# Editing a nanobody against a DksA/TraR zinc finger protein

The target is a zinc finger DksA/TraR C4-type domain-containing protein from Candidatus Yanofskybacteria, or possibly one domain of it.

Target sequence: MDKEELKKLLENLNNRVKEIDNELASIATENPLVRGDFNVRVEDVGQSQEDAAQEAGELDRQQALVNTLETERKDVITTINKIKSGEYGRCEKCSTDINPARLRAMPAALFCIGCAKKTRF

Starting nanobody, numbered sequentially along the chain: EVQLVESGGGLVQPGGSLRLSCAASGFTFSDYDIAWFRQAPGKEREFVAESFVGGNPIYGASVVGRFTMSRDDSKNTVYLQMNSLRAEDTAVYYCAAEYSDSSGFSYDYWGQGTLVTVSS

In silico complex, binder last:
Amino acid sequence: MDKEELKKLLENLNNRVKEIDNELASIATENPLVRGDFNVRVEDVGQSQEDAAQEAGELDRQQALVNTLETERKDVITTINKIKSGEYGRCEKCSTDINPARLRAMPAALFCIGCAKKTRF
Amino acid sequence: EVQLVESGGGLVQPGGSLRLSCAASGFTFSDYDIAWFRQAPGKEREFVAESFVGGNPIYGASVVGRFTMSRDDSKNTVYLQMNSLRAEDTAVYYCAAEYSDSSGFSYDYWGQGTLVTVSS
């Protein structure tokens, strides 16, 4: 991948970080599970802790979404750093080249297929 | 005789703003991509922002949305506007230059750095 293609990829990755940050901020200012009820549930629930705990399933879903977004954010950041260091496209675990088709589908992929399958969960 | 000279560092409170400058000389400024890096004590150097010749700036994930980079070719200077500063932004900030057409990202020239301290 030449430098011009890498610059374009960097711009796209930077835009993806901005999108993730906007989504995370939306979760904090707009209640994402109760979907458009911004923080009122969490703050009201904070005053009535035991009633809020009855919504544990919803809180778990909110945390899973946040965790998913934060994981992608970290992978995107790692990919940006690898591009800047000349390590883009190399598996983080085994150091072999990641299949080009995989990189076209998942530009922020950090692991080859084999190493990705070894990740327990 | 390439020189990159950072300025504008200082002490600022959390939530505050600061603007850094990097004045360049000794090379054809319009041929070089200019980047900002930072290094806090005991930590590895971290990418902050880069201004590509003919492209949009890109930002490190820890600063995106808070920092804005701009470029003034008539003054051979790049700027880093830092808003919503946090304690973790405390570091020595460096500018670096690399030839825009080089293969890969290899920063040939570095400034001496300017200290930014974010503290109450």

However plausible they look, the structures and binding effects described here are computed, not measured.

## D33G+Y59F

Q: The starting nanobody, our first parent sequence, has no reliable position on the target. What happens when CDR1 loses an acid through D33G and CDR2 loses a hydroxyl through Y59F?

A: The mutant scores below the parent sequence and is dropped. Its placement is also uncertain, so contacts cannot explain why.

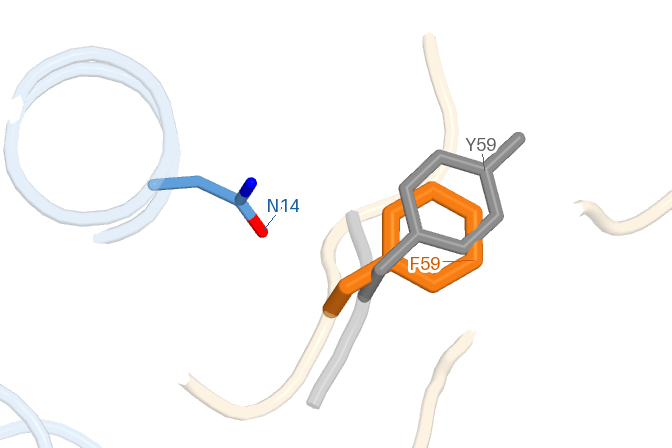
Y59F near target N14, with the old side chain in gray, the new one in orange and the target residue in blue. Dashes in these pictures mark polar contacts in a single prediction; some don't hold up in repeat predictions, and the text doesn't count them.

## S102F+G104S

Q: Neither of these small CDR3 residues has a known partner. How does the binder fare with an aromatic ring at 102 and serine replacing the flexible glycine at 104?

A: The pair is predicted to be harmful. No dependable binding mode emerges, and neither edit can be singled out.

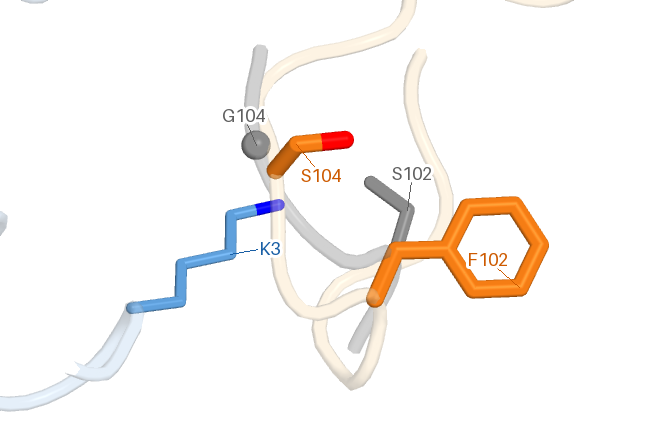
S102F+G104S beside target K3.

## E98W+S100Q+S102Y

Q: What if CDR3, its contacts still undefined, trades an acid and two serines for the larger tryptophan, glutamine and tyrosine?

A: This mutant scores below the parent sequence. Large side chains offer more surface to bury, but these find no convincing place on the target.

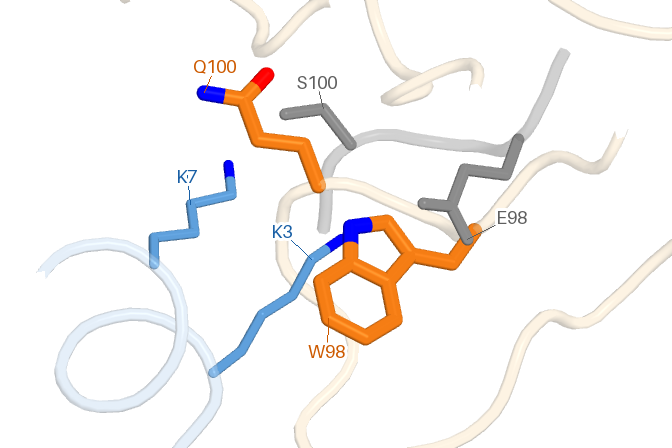
E98W+S100Q with target K3 and K7.

## I58L

Q: Binder I58 in CDR2 has no assigned contacts yet. Does it matter if leucine moves the side chain's branch point while keeping its size?

A: The edit is predicted to be harmful, so isoleucine stays. Shape may matter here, though there is no trustworthy complex to check.

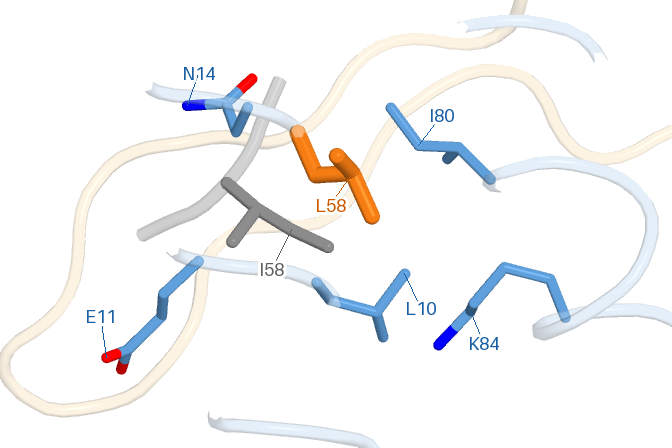
I58L among target L10, E11, N14, I80 and K84.

## F105G

Q: F105G removes a whole aromatic side chain, its partners so far unknown, from CDR3. What follows?

A: The mutant scores below the parent sequence and remains unplaced. Lost hydrophobic surface or a floppier loop could be responsible.

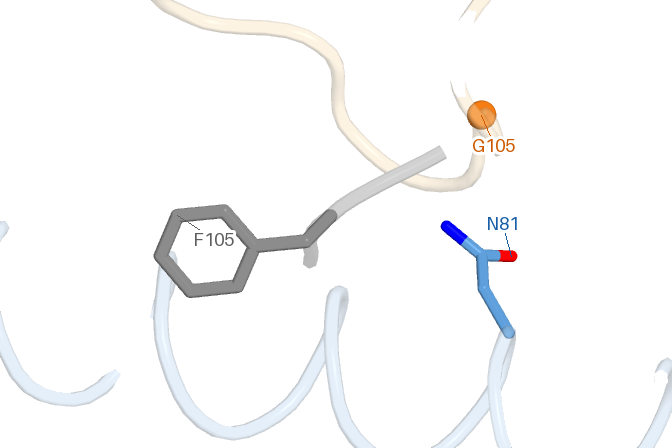
F105G near target N81, with the old binder superimposed on the new pose.

## D101S

Q: Binder D101 has no established partner either. What comes of swapping this CDR3 acid for a small, neutral serine?

A: D101S is predicted to be helpful and joins the parent sequence. The nanobody now takes a credible position against the target's helices, yet S101 makes no lasting contact with them. The benefit is probably indirect, perhaps a change in the loop's preferred shape once the charge is gone.

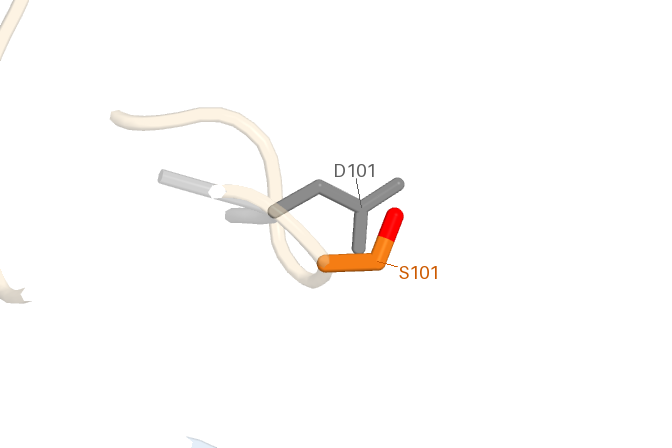
D101S, with no target residue near enough to draw.

## S100H+F105I

Q: Binder S100 hydrogen bonds to target K7, while F105 rests against target K3, L6, K7, L10 and I83. How do histidine and isoleucine compare?

A: They score far below the parent sequence, and the defined binding mode disappears. Isoleucine may cover this patch less well than a flat ring, and histidine may disturb the bonds to K7, but the effects cannot be separated.

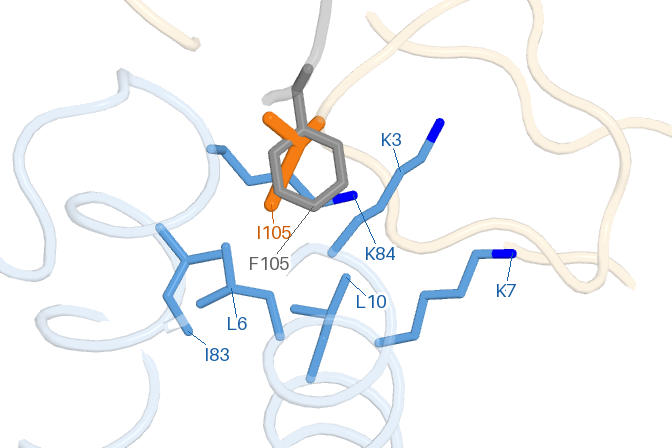
F105I among target K3, L6, K7, L10, I83 and K84.

## G55R+S102N+F105M

Q: Binder G55 grazes target E11, S102 hydrogen bonds to target K3, and F105 covers the patch around target L6, L10 and I83. What do arginine, asparagine and methionine do in their places?

A: The combination is predicted to be very harmful. Arginine could in principle pair with E11, but the binder no longer settles anywhere reliably. Any of the three edits may contribute.

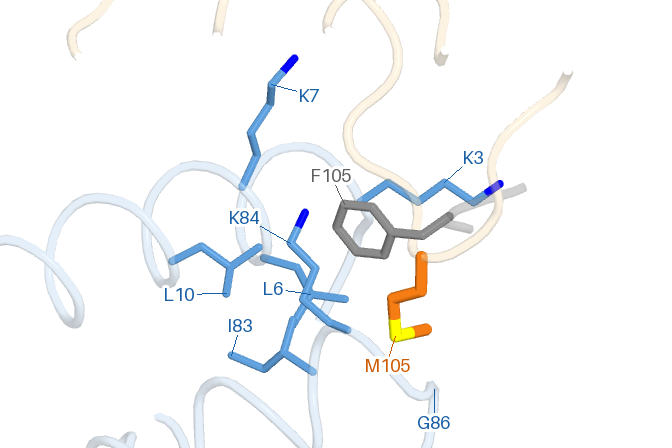
F105M surrounded by target K3, L6, K7, L10, I83, K84 and G86.

## S100G+Y107R

Q: Binder S100 and Y107 hydrogen bond to target K7 and K84, respectively. What is the effect of making them glycine and arginine?

A: The mutant scores far below the parent sequence, with no clear docking position. Arginine would bring positive charge close to a lysine and glycine could loosen the loop, so both are plausible causes.

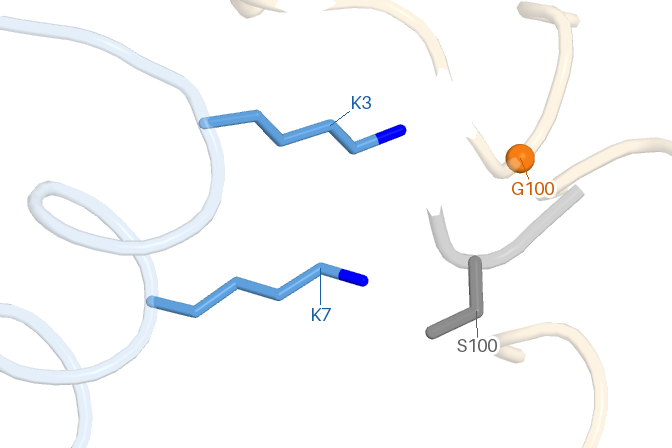
S100G next to target K3 and K7.

## F105M

Q: Binder F105 lies against target K3, L6, K7, L10 and I83. What does methionine, another sizeable hydrophobic residue, do here as the only edit?

A: F105M is predicted to be harmful, and the placement becomes uncertain. Together with the glycine result, this suggests that the patch prefers a broad, rigid ring, and that being hydrophobic is not enough.

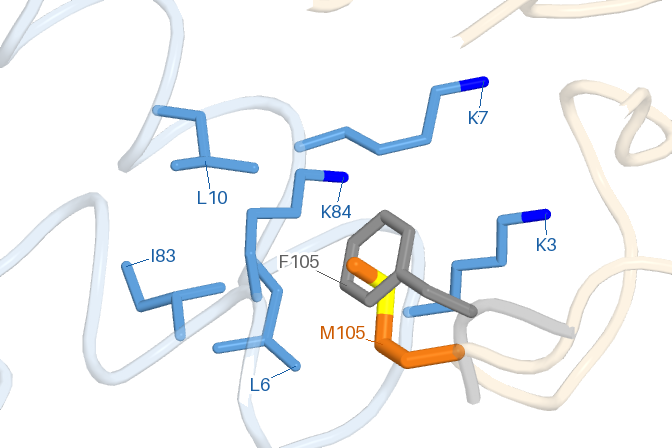
F105M facing target K3, L6, K7, L10, I83 and K84.

## F52W+S103P+G104T

Q: In CDR2, F52 leans on target K7. In CDR3, S103 has no consistent partner and G104 makes a backbone hydrogen bond to target K3. What happens with a larger ring at 52 and a less flexible pair at 103 and 104?

A: This mutant scores far above the parent sequence, and all three edits are carried forward. W52 spans target K7, L10 and E11, while P103 and T104 only brush K3. The binder's framework also engages: F47 meets target I80 and forms a backbone hydrogen bond to N81, and A61 rests on target V76. Binder S100 loses its bonds to K7, and S102 loses its earlier bond to K3.

Wider packing and a stiffer loop may outweigh those losses, though no single edit can take the credit.

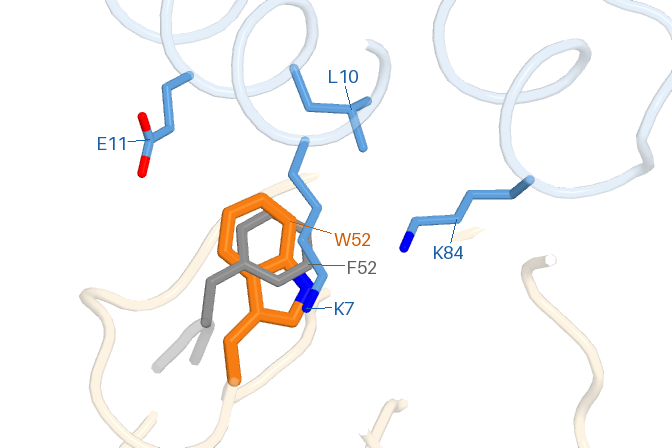
F52W with target K7, L10, E11 and K84.

## S100A

Q: Binder S100 now makes a backbone hydrogen bond to target K3. Does removing its hydroxyl change anything?

A: S100A is predicted to be harmless, scoring about level with the parent sequence, which stays unchanged. Alanine only skims target K3 and K7, so the hydroxyl appears dispensable.

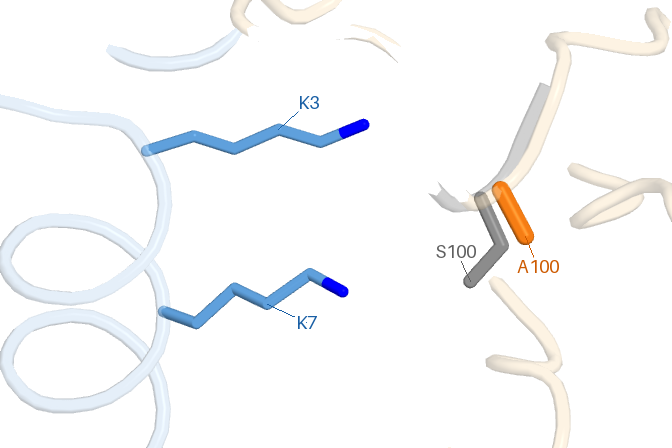
S100A beside target K3 and K7.

## E98S

Q: Binder E98 forms a salt bridge with target K3. How does a short, uncharged serine do instead?

A: It scores below the parent sequence. S98 hardly reaches K3, suggesting that glutamate's length and negative charge are what suit this lysine.

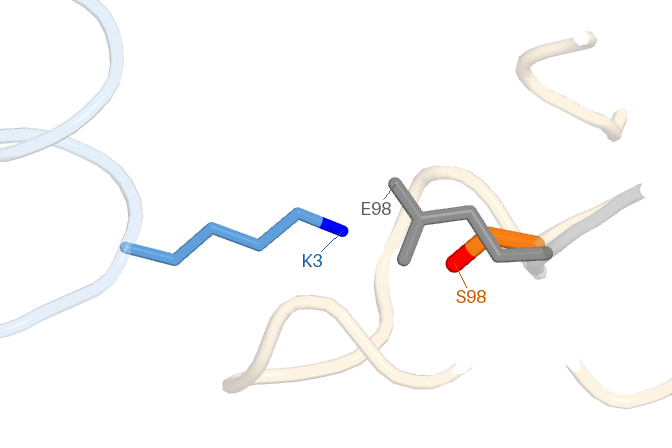
E98S near target K3.

## S102M

Q: Binder S102 now engages target K3 through a backbone hydrogen bond. What if it becomes methionine?

A: The edit is predicted to be very harmful, leaving no reliable complex. This turn of the loop may need a small residue, which would also fit the earlier mutants carrying phenylalanine, tyrosine or asparagine here, although those had other edits.

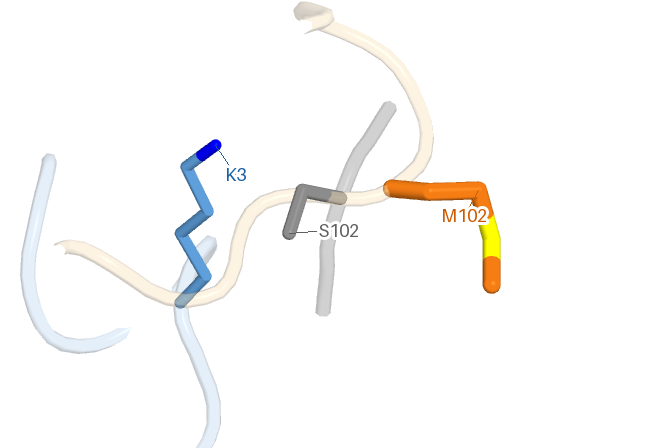
S102M near target K3, with the mutant superimposed on the earlier design's pose.

## E98S+S100A+P103S

Q: All three binder residues meet target K3: E98 by a salt bridge, S100 by a backbone hydrogen bond and P103 by a glancing touch. What results from changing them together?

A: The mutant scores far below the parent sequence. S98 offers K3 a hydrogen bond in place of the salt bridge, A100 lightly touches target K3 and K7, and S103 grazes target D2 and K3. The drop exceeds that of E98S alone, hinting that proline helps shape the loop, though P103S is not tested separately.

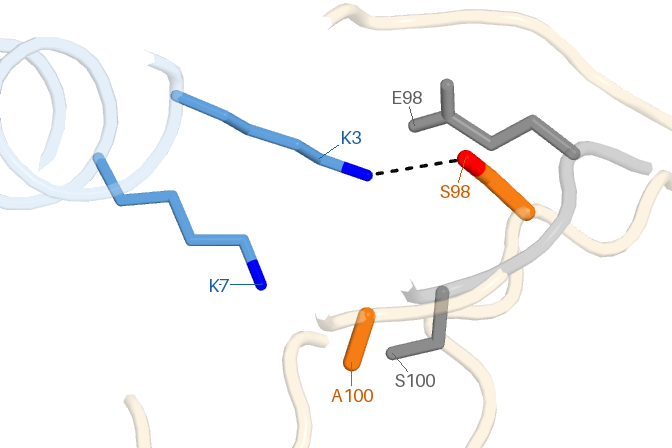
E98S+S100A with target K3 and K7.

## P57T+S100A

Q: Binder P57 in CDR2 has no persistent target contact, and S100 has its backbone bond to target K3. How do threonine and alanine fare together?

A: The pair is predicted to be helpful, and both edits enter the parent sequence. A100 keeps the backbone bond. T57 finds no steady partner, but its neighbour N56 gains a hydrogen bond to target E11. Since S100A alone makes little difference, P57T probably drives the gain, perhaps by letting CDR2 shift toward the helix.

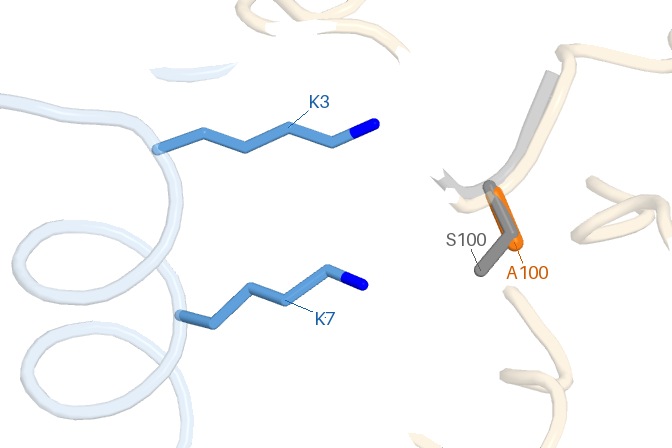
S100A alongside target K3 and K7.

## N56S+T104E+F105L

Q: Binder N56 hydrogen bonds to target E11, T104 just reaches target K3, and F105 nestles among target K3, L6, K7, L10, I83 and K84. What do serine, glutamate and leucine bring?

A: They score far below the parent sequence and are discarded. The binder loses its defined position. Any attraction between the new glutamate and K3 may be outweighed by removing the ring at 105 and shortening residue 56, but the cause is not isolated.

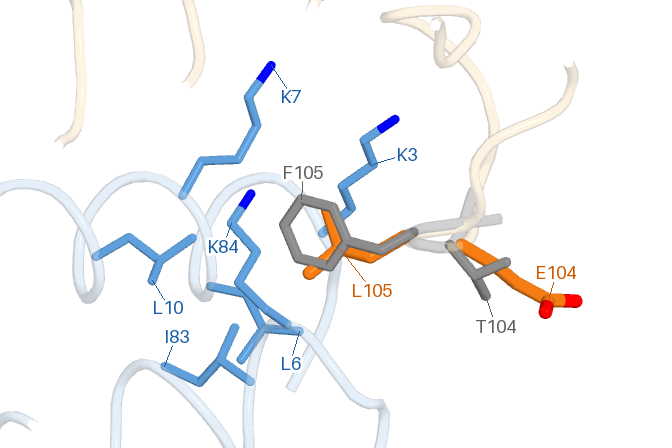
T104E+F105L among target K3, L6, K7, L10, I83 and K84.

## F52W+P57T+S100A+D101S+S103P+G104T

The best design carries these six edits and scores far above the starting nanobody. Its interface is predicted with moderate confidence.

Final sequence: EVQLVESGGGLVQPGGSLRLSCAASGFTFSDYDIAWFRQAPGKEREFVAESWVGGNTIYGASVVGRFTMSRDDSKNTVYLQMNSLRAEDTAVYYCAAEYASSPTFSYDYWGQGTLVTVSS

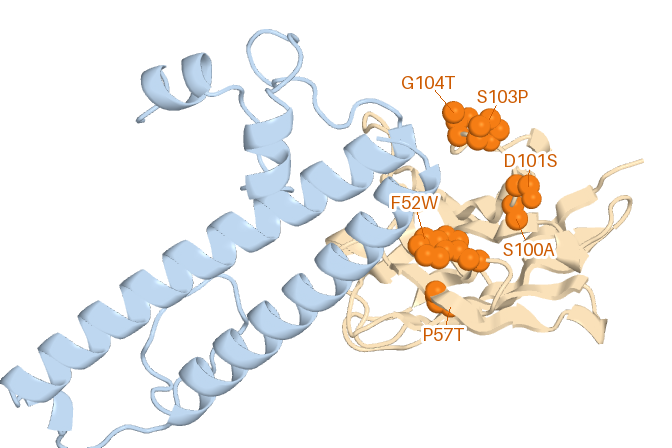
The whole final complex, with the target in pale blue, the binder in pale orange and side chains that differ from the start as orange spheres.

## What this target wants from a binder

The predictions favor aromatic rings laid against the target's helices: phenylalanine at binder position 105, on the patch around target L6, L10 and I83, and probably tryptophan at 52, across target K7, L10 and E11. Binder I58 extends the packing toward target N14. The framework adds hydrophobic contacts, with F47 on target I80, A61 on V76 and I77, and V64 on V17.

Around this core, binder acids meet target lysines. E98 pairs with K3, D33 with K7 and E50 with K84, though only E98 is tested alone. Binder N56 and Y107 add hydrogen bonds to target E11 and K84.

In CDR3, the predictions favor small residues at 100 and 102, which make backbone hydrogen bonds to target K3. Residues with little or no contact also seem to count: serine at 101, proline and threonine at 103 and 104, and threonine at 57 in CDR2. The changes to avoid are replacing the ring at 105, enlarging residue 102, removing the acid at 98 and swapping I58 for leucine.